# Reading a minibinder interface on adenosylmethionine decarboxylase

We began with a helical minibinder of 70 residues, which laid its second and third helices across the strands and nearby loops of its target, adenosylmethionine decarboxylase from Thermocladium modestius. All structures and outcomes here were computed with a structural model, so they are plausible but untested.

The target sequence: MFGEIWGVDPKVLQDEGYLRSLVIEAAEVANMHLAEVRSWRFGGGDKGGVSVIALVLESHIAIHTWPDHSYATIDVYTCGGHSLPWRAFDHLIGKLRPERFTKTIINRSSQ

The starting binder: MTLEEMAKEIVREAVKRSKTFMELDANTQRGYHRVAKKLRSDKDKLRLQLLVFEELHRVEHENFDRFVNQ

Modelled complex:
Amino acid sequence: MFGEIWGVDPKVLQDEGYLRSLVIEAAEVANMHLAEVRSWRFGGGDKGGVSVIALVLESHIAIHTWPDHSYATIDVYTCGGHSLPWRAFDHLIGKLRPERFTKTIINRSSQ
Amino acid sequence: MTLEEMAKEIVREAVKRSKTFMELDANTQRGYHRVAKKLRSDKDKLRLQLLVFEELHRVEHENFDRFVNQ
């Protein structure tokens, strides 16, 4: 499940700590048992964007932000029948409160 | 080839095939899974995925205008 979001508060989009907490919450509501959480900051002098990645072997939640565009991408991928990926996505939308977003189901068939 | 080199190649190939962030992320993950199934340990799979996401982070932030859906 992939989403693009627009019109998010730039202060939220540059807040690495808060974004990490949101991703951890999203994993919890999706019944995902995280193995790793990592984050990176890009462009410190230009209101740096943030990436947060939460991993469970073959599952992940990822958010990538561009504060200077009020824009982010969200990806929620799950492999387990017990995971609820739409709950993670909807949780992030509810907390980030974008003015507009898209939600797309990605076909993961290997080529 | 090191895991770092594999991660960079995975993302590089995804960039060639992709016009949008959605395609880039999807193609990156398809590339990761193709390589990861050949790895012997879950530790190496996890490390490769972290390196892939780190490289993806760099590429996406350096190429926003190319991949943002207008």

Helix 3 supplied most of the contacts, from Leu46 against target Leu55 to Phe64 against target Trp66, His69 and Tyr71. Alongside it, helix 2 reached target Phe2, Trp66 and Ile106. Each variant was compared with the best design so far, which we will call the parent.

## L46G

Let us look first at binder Leu46, in helix 3, which rested against target Glu36 and Leu55. With glycine there, the variant was level with the parent by the score and was not kept. Gly46 only grazed Leu55, so the leucine's packing was apparently dispensable in this setting.

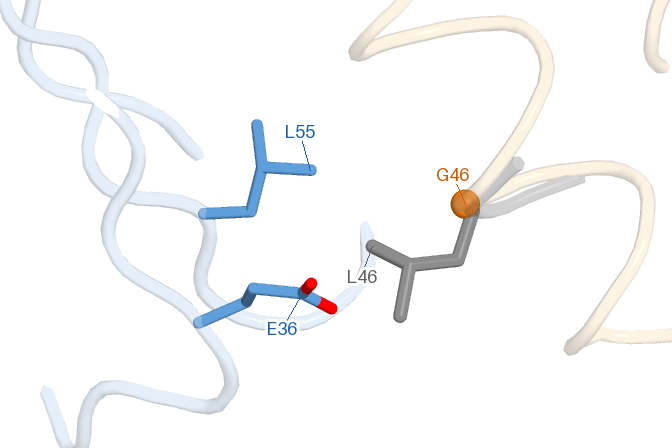
L46G beside target Glu36 and Leu55, with the old side chain in gray, the new residue in orange and the target's residues in blue. Throughout, dashed lines are the polar contacts of just the one model drawn; some don't hold up in repeat predictions, and the text doesn't count them.

## M22E

On helix 2, binder Met22 lay against target Phe2, Thr104 and Ile106. Substituting glutamate left the score essentially unchanged, and the parent stayed. Glu22 reached the same residues, which suggests that this spot had no particular need for a hydrophobic methionine.

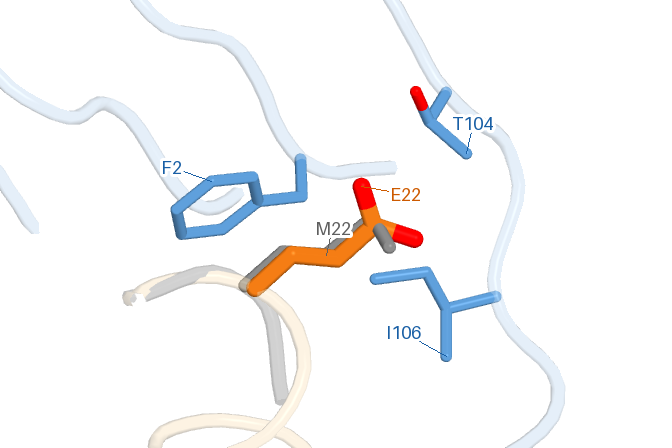
M22E with target Phe2, Thr104 and Ile106.

## Q49L and N69Q

Binder Gln49, in helix 3 against target Leu55, became leucine, while Asn69, a loop residue that brushed target Glu4, became glutamine. By the score this was a tie, and neither substitution was retained. Leu49 still touched Leu55, and Gln69 found no lasting partner. A greasier side chain at 49 seemed to add little, at least in this pairing.

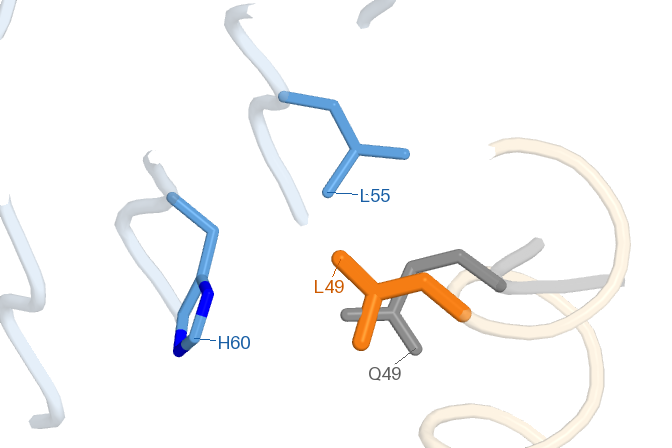
Q49L near target Leu55 and His60.

## N69K

Binder Asn69, with its marginal contact to target Glu4, was next changed to lysine. The variant proved equivalent by the score, so the parent stood. You might expect a salt bridge to the glutamate, but Lys69 made no persistent contact with the target, perhaps because the chain's end was mobile.

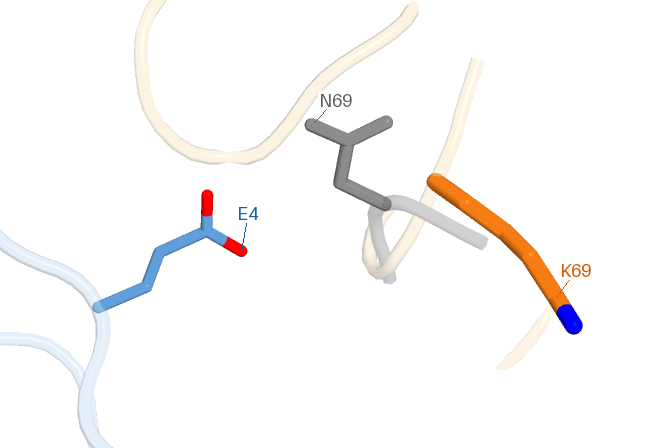
N69K and target Glu4.

## H33Y

Tyrosine replaced binder His33, in helix 2, which skimmed target Glu58, Tyr77 and Arg108. The score hardly distinguished this variant from the parent, which remained. Tyr33 settled against target Tyr77 and Ser110, but other contacts came and went, and those shifts may have cancelled any benefit.

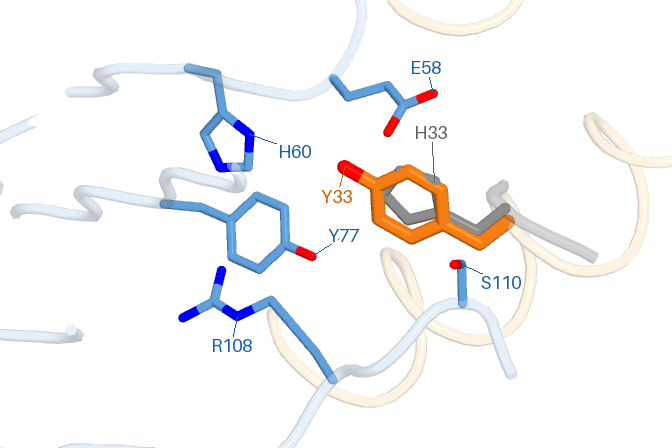
H33Y among target Glu58, His60, Tyr77, Arg108 and Ser110.

## N69H

Here binder Asn69, at the fringe of target Glu4, became histidine. The result was on a par with the parent by the score and was set aside. The histidine touched Glu4 just as faintly. With glutamine and lysine also making no evident difference, this position looked peripheral.

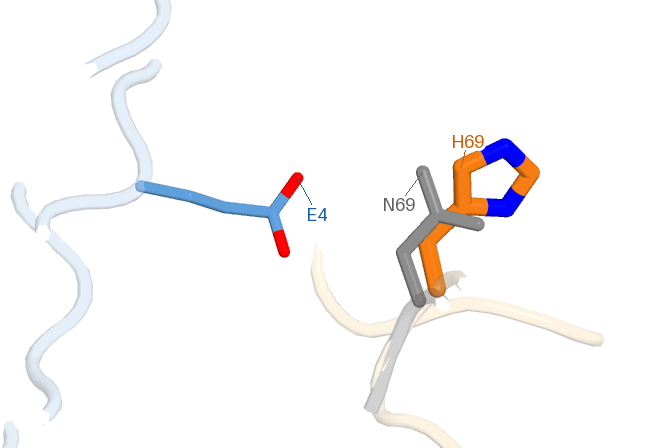
N69H and target Glu4.

## M22A

Binder Met22, spanning target Phe2, Thr104 and Ile106, was shortened to alanine. This variant was superior by the score and became the parent. Ala22 touched only Phe2, and its binder neighbour Phe21 now met that ring too. Since the longer glutamate had made no difference, a reasonable inference is that a small side chain gave helix 2 room to settle.

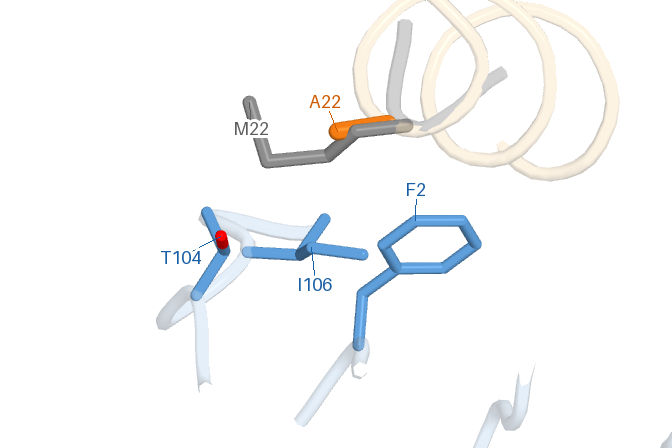
M22A with target Phe2, Thr104 and Ile106.

## F53A

In the middle of helix 3, binder Phe53 covered target Ile53, Leu55, His60 and Ala62. Alanine in its place was far inferior by the score and was discarded. Of those partners, Ala53 retained only Ile53. Removing the ring probably left a hollow over a largely hydrophobic stretch of the strands.

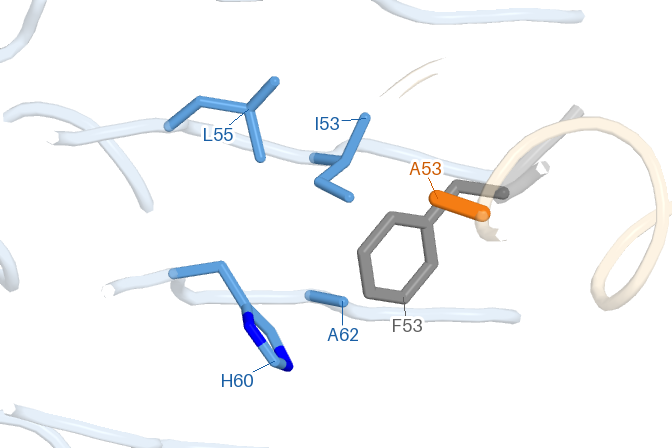
F53A facing target Ile53, Leu55, His60 and Ala62.

## E60R

Binder Glu60, in helix 3, hydrogen-bonded to target His64 and leaned on Trp66. Changing it to arginine gave a markedly inferior variant by the score, and the glutamate stayed. Arg60 touched both residues and bonded to target Thr73, but the bond to His64 was gone. Its greater length or reversed charge may have suited the site poorly, despite the added contacts.

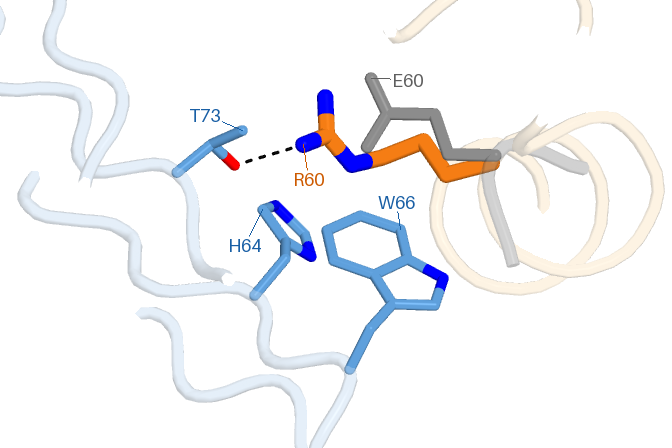
E60R with target His64, Trp66 and Thr73.

## F53L and H57F

Binder Phe53, over target Ile53, Leu55, His60 and Ala62, became leucine. One turn along, binder His57, which bonded to target Ser51 and touched Phe42 and His64, became phenylalanine. The pair matched the parent by the score and was not carried forward.

Leu53 held on to target Ile53 and His60, while Phe57 gave up the hydrogen bond and lay against target Trp40, Ile53, Ala62 and His64. The new packing may have balanced the losses, though we cannot separate the two substitutions.

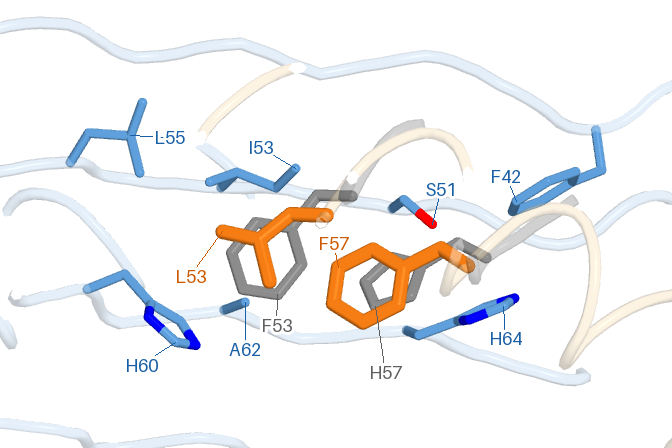
F53L and H57F among target Phe42, Ser51, Ile53, Leu55, His60, Ala62 and His64.

## F64Q

Late in helix 3, binder Phe64 sat among the rings of target Trp66, His69 and Tyr71. With glutamine there, the design was inferior by the score, so the parent was retained. Gln64 hydrogen-bonded to Trp66 but lost the other two rings. One polar bond was apparently a poor exchange for broad aromatic packing.

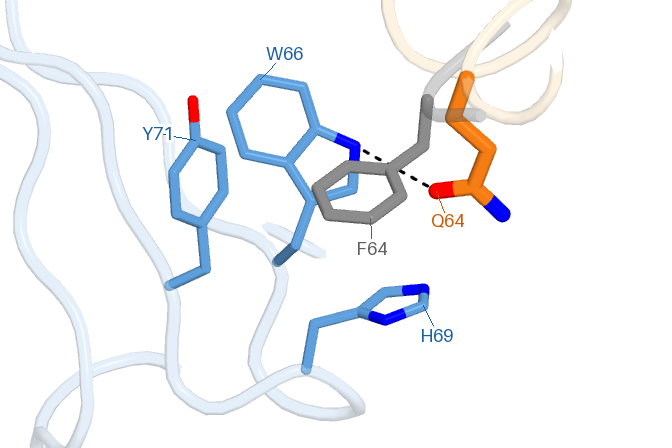
F64Q beside target Trp66, His69 and Tyr71.

## Q29G and R58Q

Glycine replaced binder Gln29, which reached from helix 2 to target His60 and Arg108, and glutamine replaced Arg58, which reached from helix 3 to target Phe42. By the score the combination was inferior, and it was dropped. Gln58 still met Phe42, whereas Gly29 had no stable contact. Lost packing and glycine's tendency to loosen helices make position 29 the likelier cause, but neither substitution was tried alone.

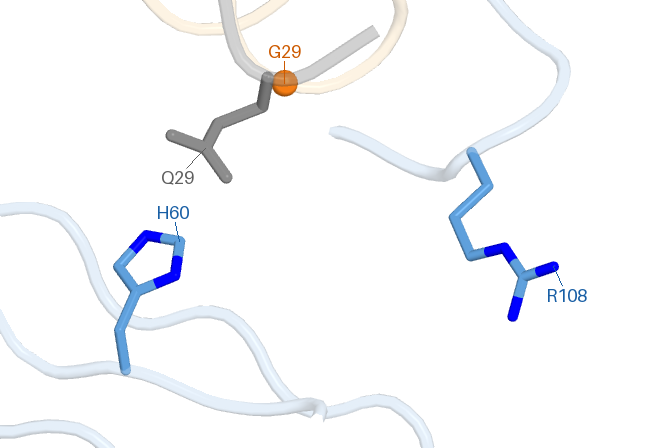
Q29G with target His60 and Arg108.

## E60A

Binder Glu60, bonded to target His64 and resting on Trp66, was now trimmed to alanine. The variant came out inferior by the score and was not adopted. Ala60 still touched Trp66, but neither it nor binder His61 bonded to His64 any longer. Arginine had also broken the bond from position 60, pointing to that interaction as a likely reason to keep glutamate.

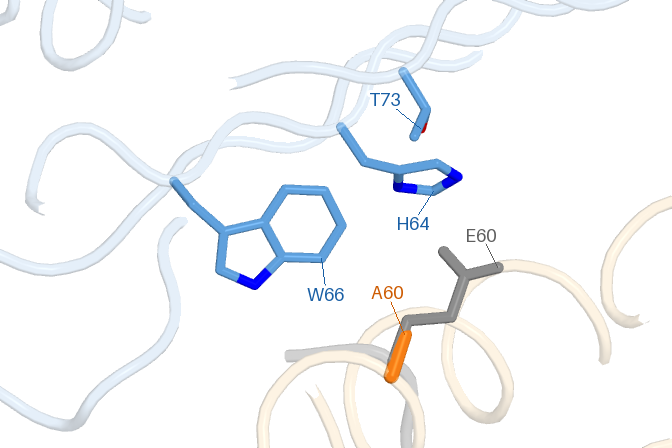
E60A with target His64, Trp66 and Thr73.

## Q49K

Binder Gln49, whose only partner was target Leu55, became lysine. The substitution was superior by the score and joined M22A in the parent. Lys49 kept Leu55, lay against target His60, and hydrogen-bonded both to that histidine and to the backbone of target Val56 and Leu57. Lysine offers a hydrocarbon stem for packing and a charged tip that suits backbone carbonyls. The leucine tried earlier had no such tip, which may explain the difference.

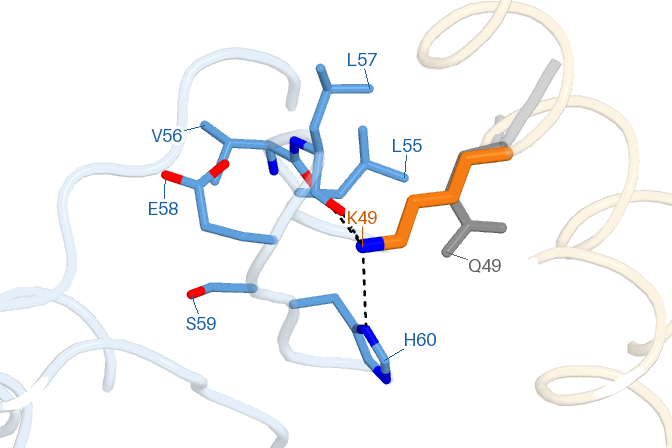
Q49K along target Leu55, Val56, Leu57, Glu58, Ser59 and His60.

## L46F

In this parent, binder Leu46 contacted target Leu55, Val56 and Leu57. Enlarging it to phenylalanine made the design inferior by the score, and leucine remained. Phe46 added target Ala35 and Glu36 to those contacts, but binder Lys49 lost its bonds to the target backbone. Given that glycine had been tolerated earlier, the trouble was probably bulk that displaced the nearby lysine.

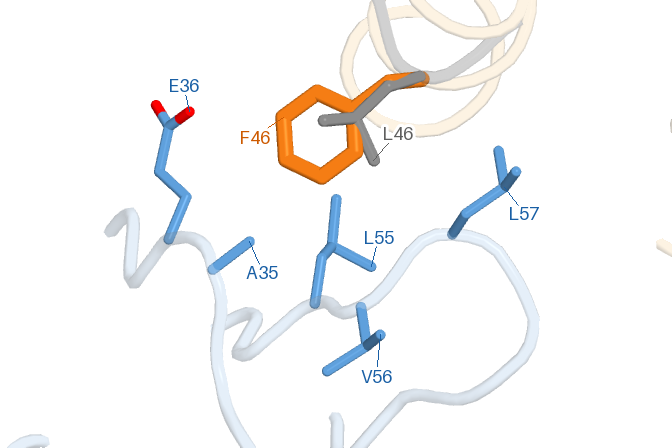
L46F among target Ala35, Glu36, Leu55, Val56 and Leu57.

## F21L and E60W

Binder Phe21, in helix 2 against target Phe2, Trp66, Tyr71 and Thr73, became leucine, and Glu60, the partner of target His64 and Trp66, became tryptophan. This variant was greatly inferior by the score and went no further.

Leu21 kept only Phe2 and Tyr71. Trp60 pressed against target Phe2, His64 and Trp66 without the glutamate's hydrogen bond, and binder Gln29 lost hydrogen bonds as well. Thinner packing at 21, crowding at 60, or both could have been responsible.

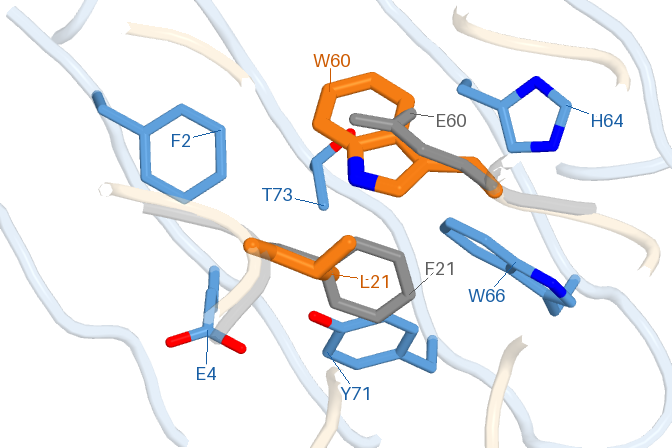
F21L and E60W with target Phe2, Glu4, His64, Trp66, Tyr71 and Thr73.

## D25H and F53L

Binder Asp25, in helix 2, touched target Phe2 and sat close to another negative charge, target Asp75. It became histidine, while binder Phe53, on target Ile53, His60 and Ala62, became leucine. Together they were superior by the score, and both entered the parent.

His25 kept Phe2 and hydrogen-bonded to Asp75, and Leu53 still covered Ile53 and His60. Trading charge repulsion for a hydrogen bond is an appealing explanation, especially as F53L had appeared in a neutral pair. Still, neither substitution was isolated, so the credit belongs to the combination.

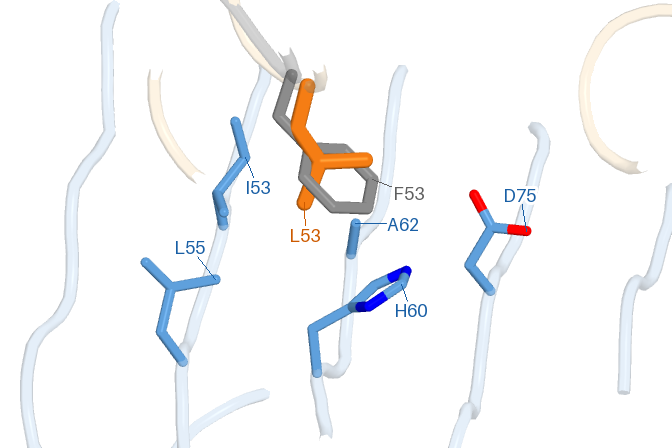
F53L with target Ile53, Leu55, His60, Ala62 and Asp75.

## E60Q and F64E

Binder Glu60, bonded to target His64, became glutamine, and Phe64, nestled against target Trp66, His69 and Tyr71, became glutamate. By the score the variant was far inferior, leaving the parent in place. Gln60 touched only Trp66. Glu64 bonded to Trp66 and His69, but lost Tyr71 and brought its charge near target Asp68. The loss of bonding to His64, the missing ring and the repulsion may all have contributed.

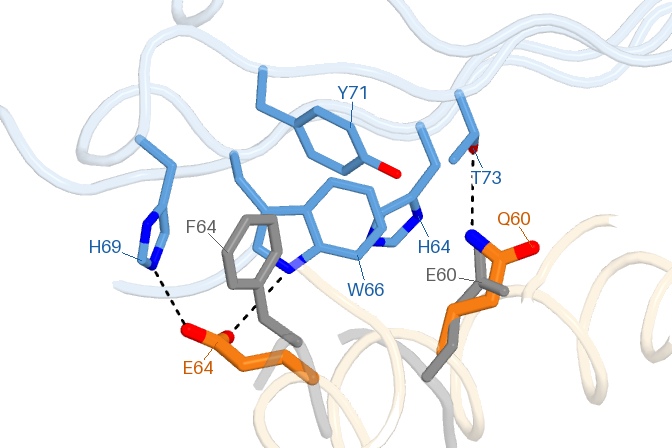
E60Q and F64E beside target His64, Trp66, His69, Tyr71 and Thr73.

## M22A, D25H, Q49K and F53L together

The best design overall: MTLEEMAKEIVREAVKRSKTFAELHANTQRGYHRVAKKLRSDKDKLRLKLLVLEELHRVEHENFDRFVNQ

With these four substitutions, it was far superior to the starting binder by the score, and its interface was predicted with confidence.

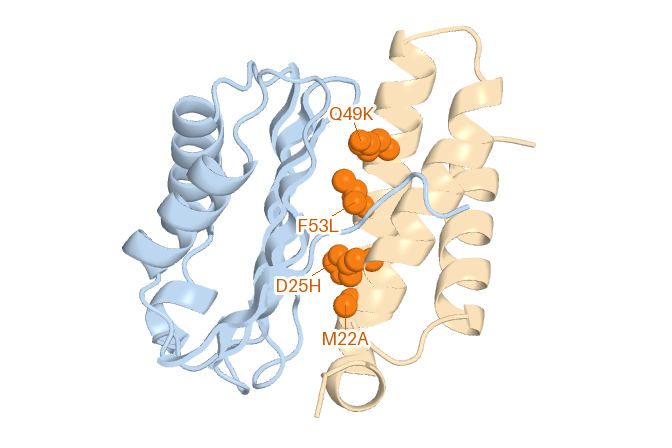
The whole final complex, with the target in pale blue, the binder in pale orange and the side chains of M22A, D25H, Q49K and F53L as orange spheres.

So what did this target want from a binder? The predictions favored aromatic rings at binder positions 21 and 64, against target Trp66 and Tyr71, with the cleaner evidence at 64. They favored a substantial hydrophobic side chain at 53, phenylalanine or leucine, over target Ile53 and His60, and a small one at 22 beside target Phe2.

Around that packing, they favored polar groups with specific partners: glutamate at 60 for target His64, lysine at 49 for target His60 and the adjoining loop backbone, and, as part of a pair, histidine at 25 for target Asp75. Binder His57 and His61 added modelled hydrogen bonds to target Ser51 and His64, respectively, although neither was tested alone.

The predictions argued against hollowing out position 53, placing a bulky ring at 46 beside the lysine, or giving up the glutamate at 60 or the ring at 64. More tentatively, they discouraged glycine at 29 and acidic side chains near target Asp68 or Asp75. Extra contacts alone were a poor guide, and the favored side chains were those that fitted their own patch while leaving the key bonds from binder positions 49 and 60 intact.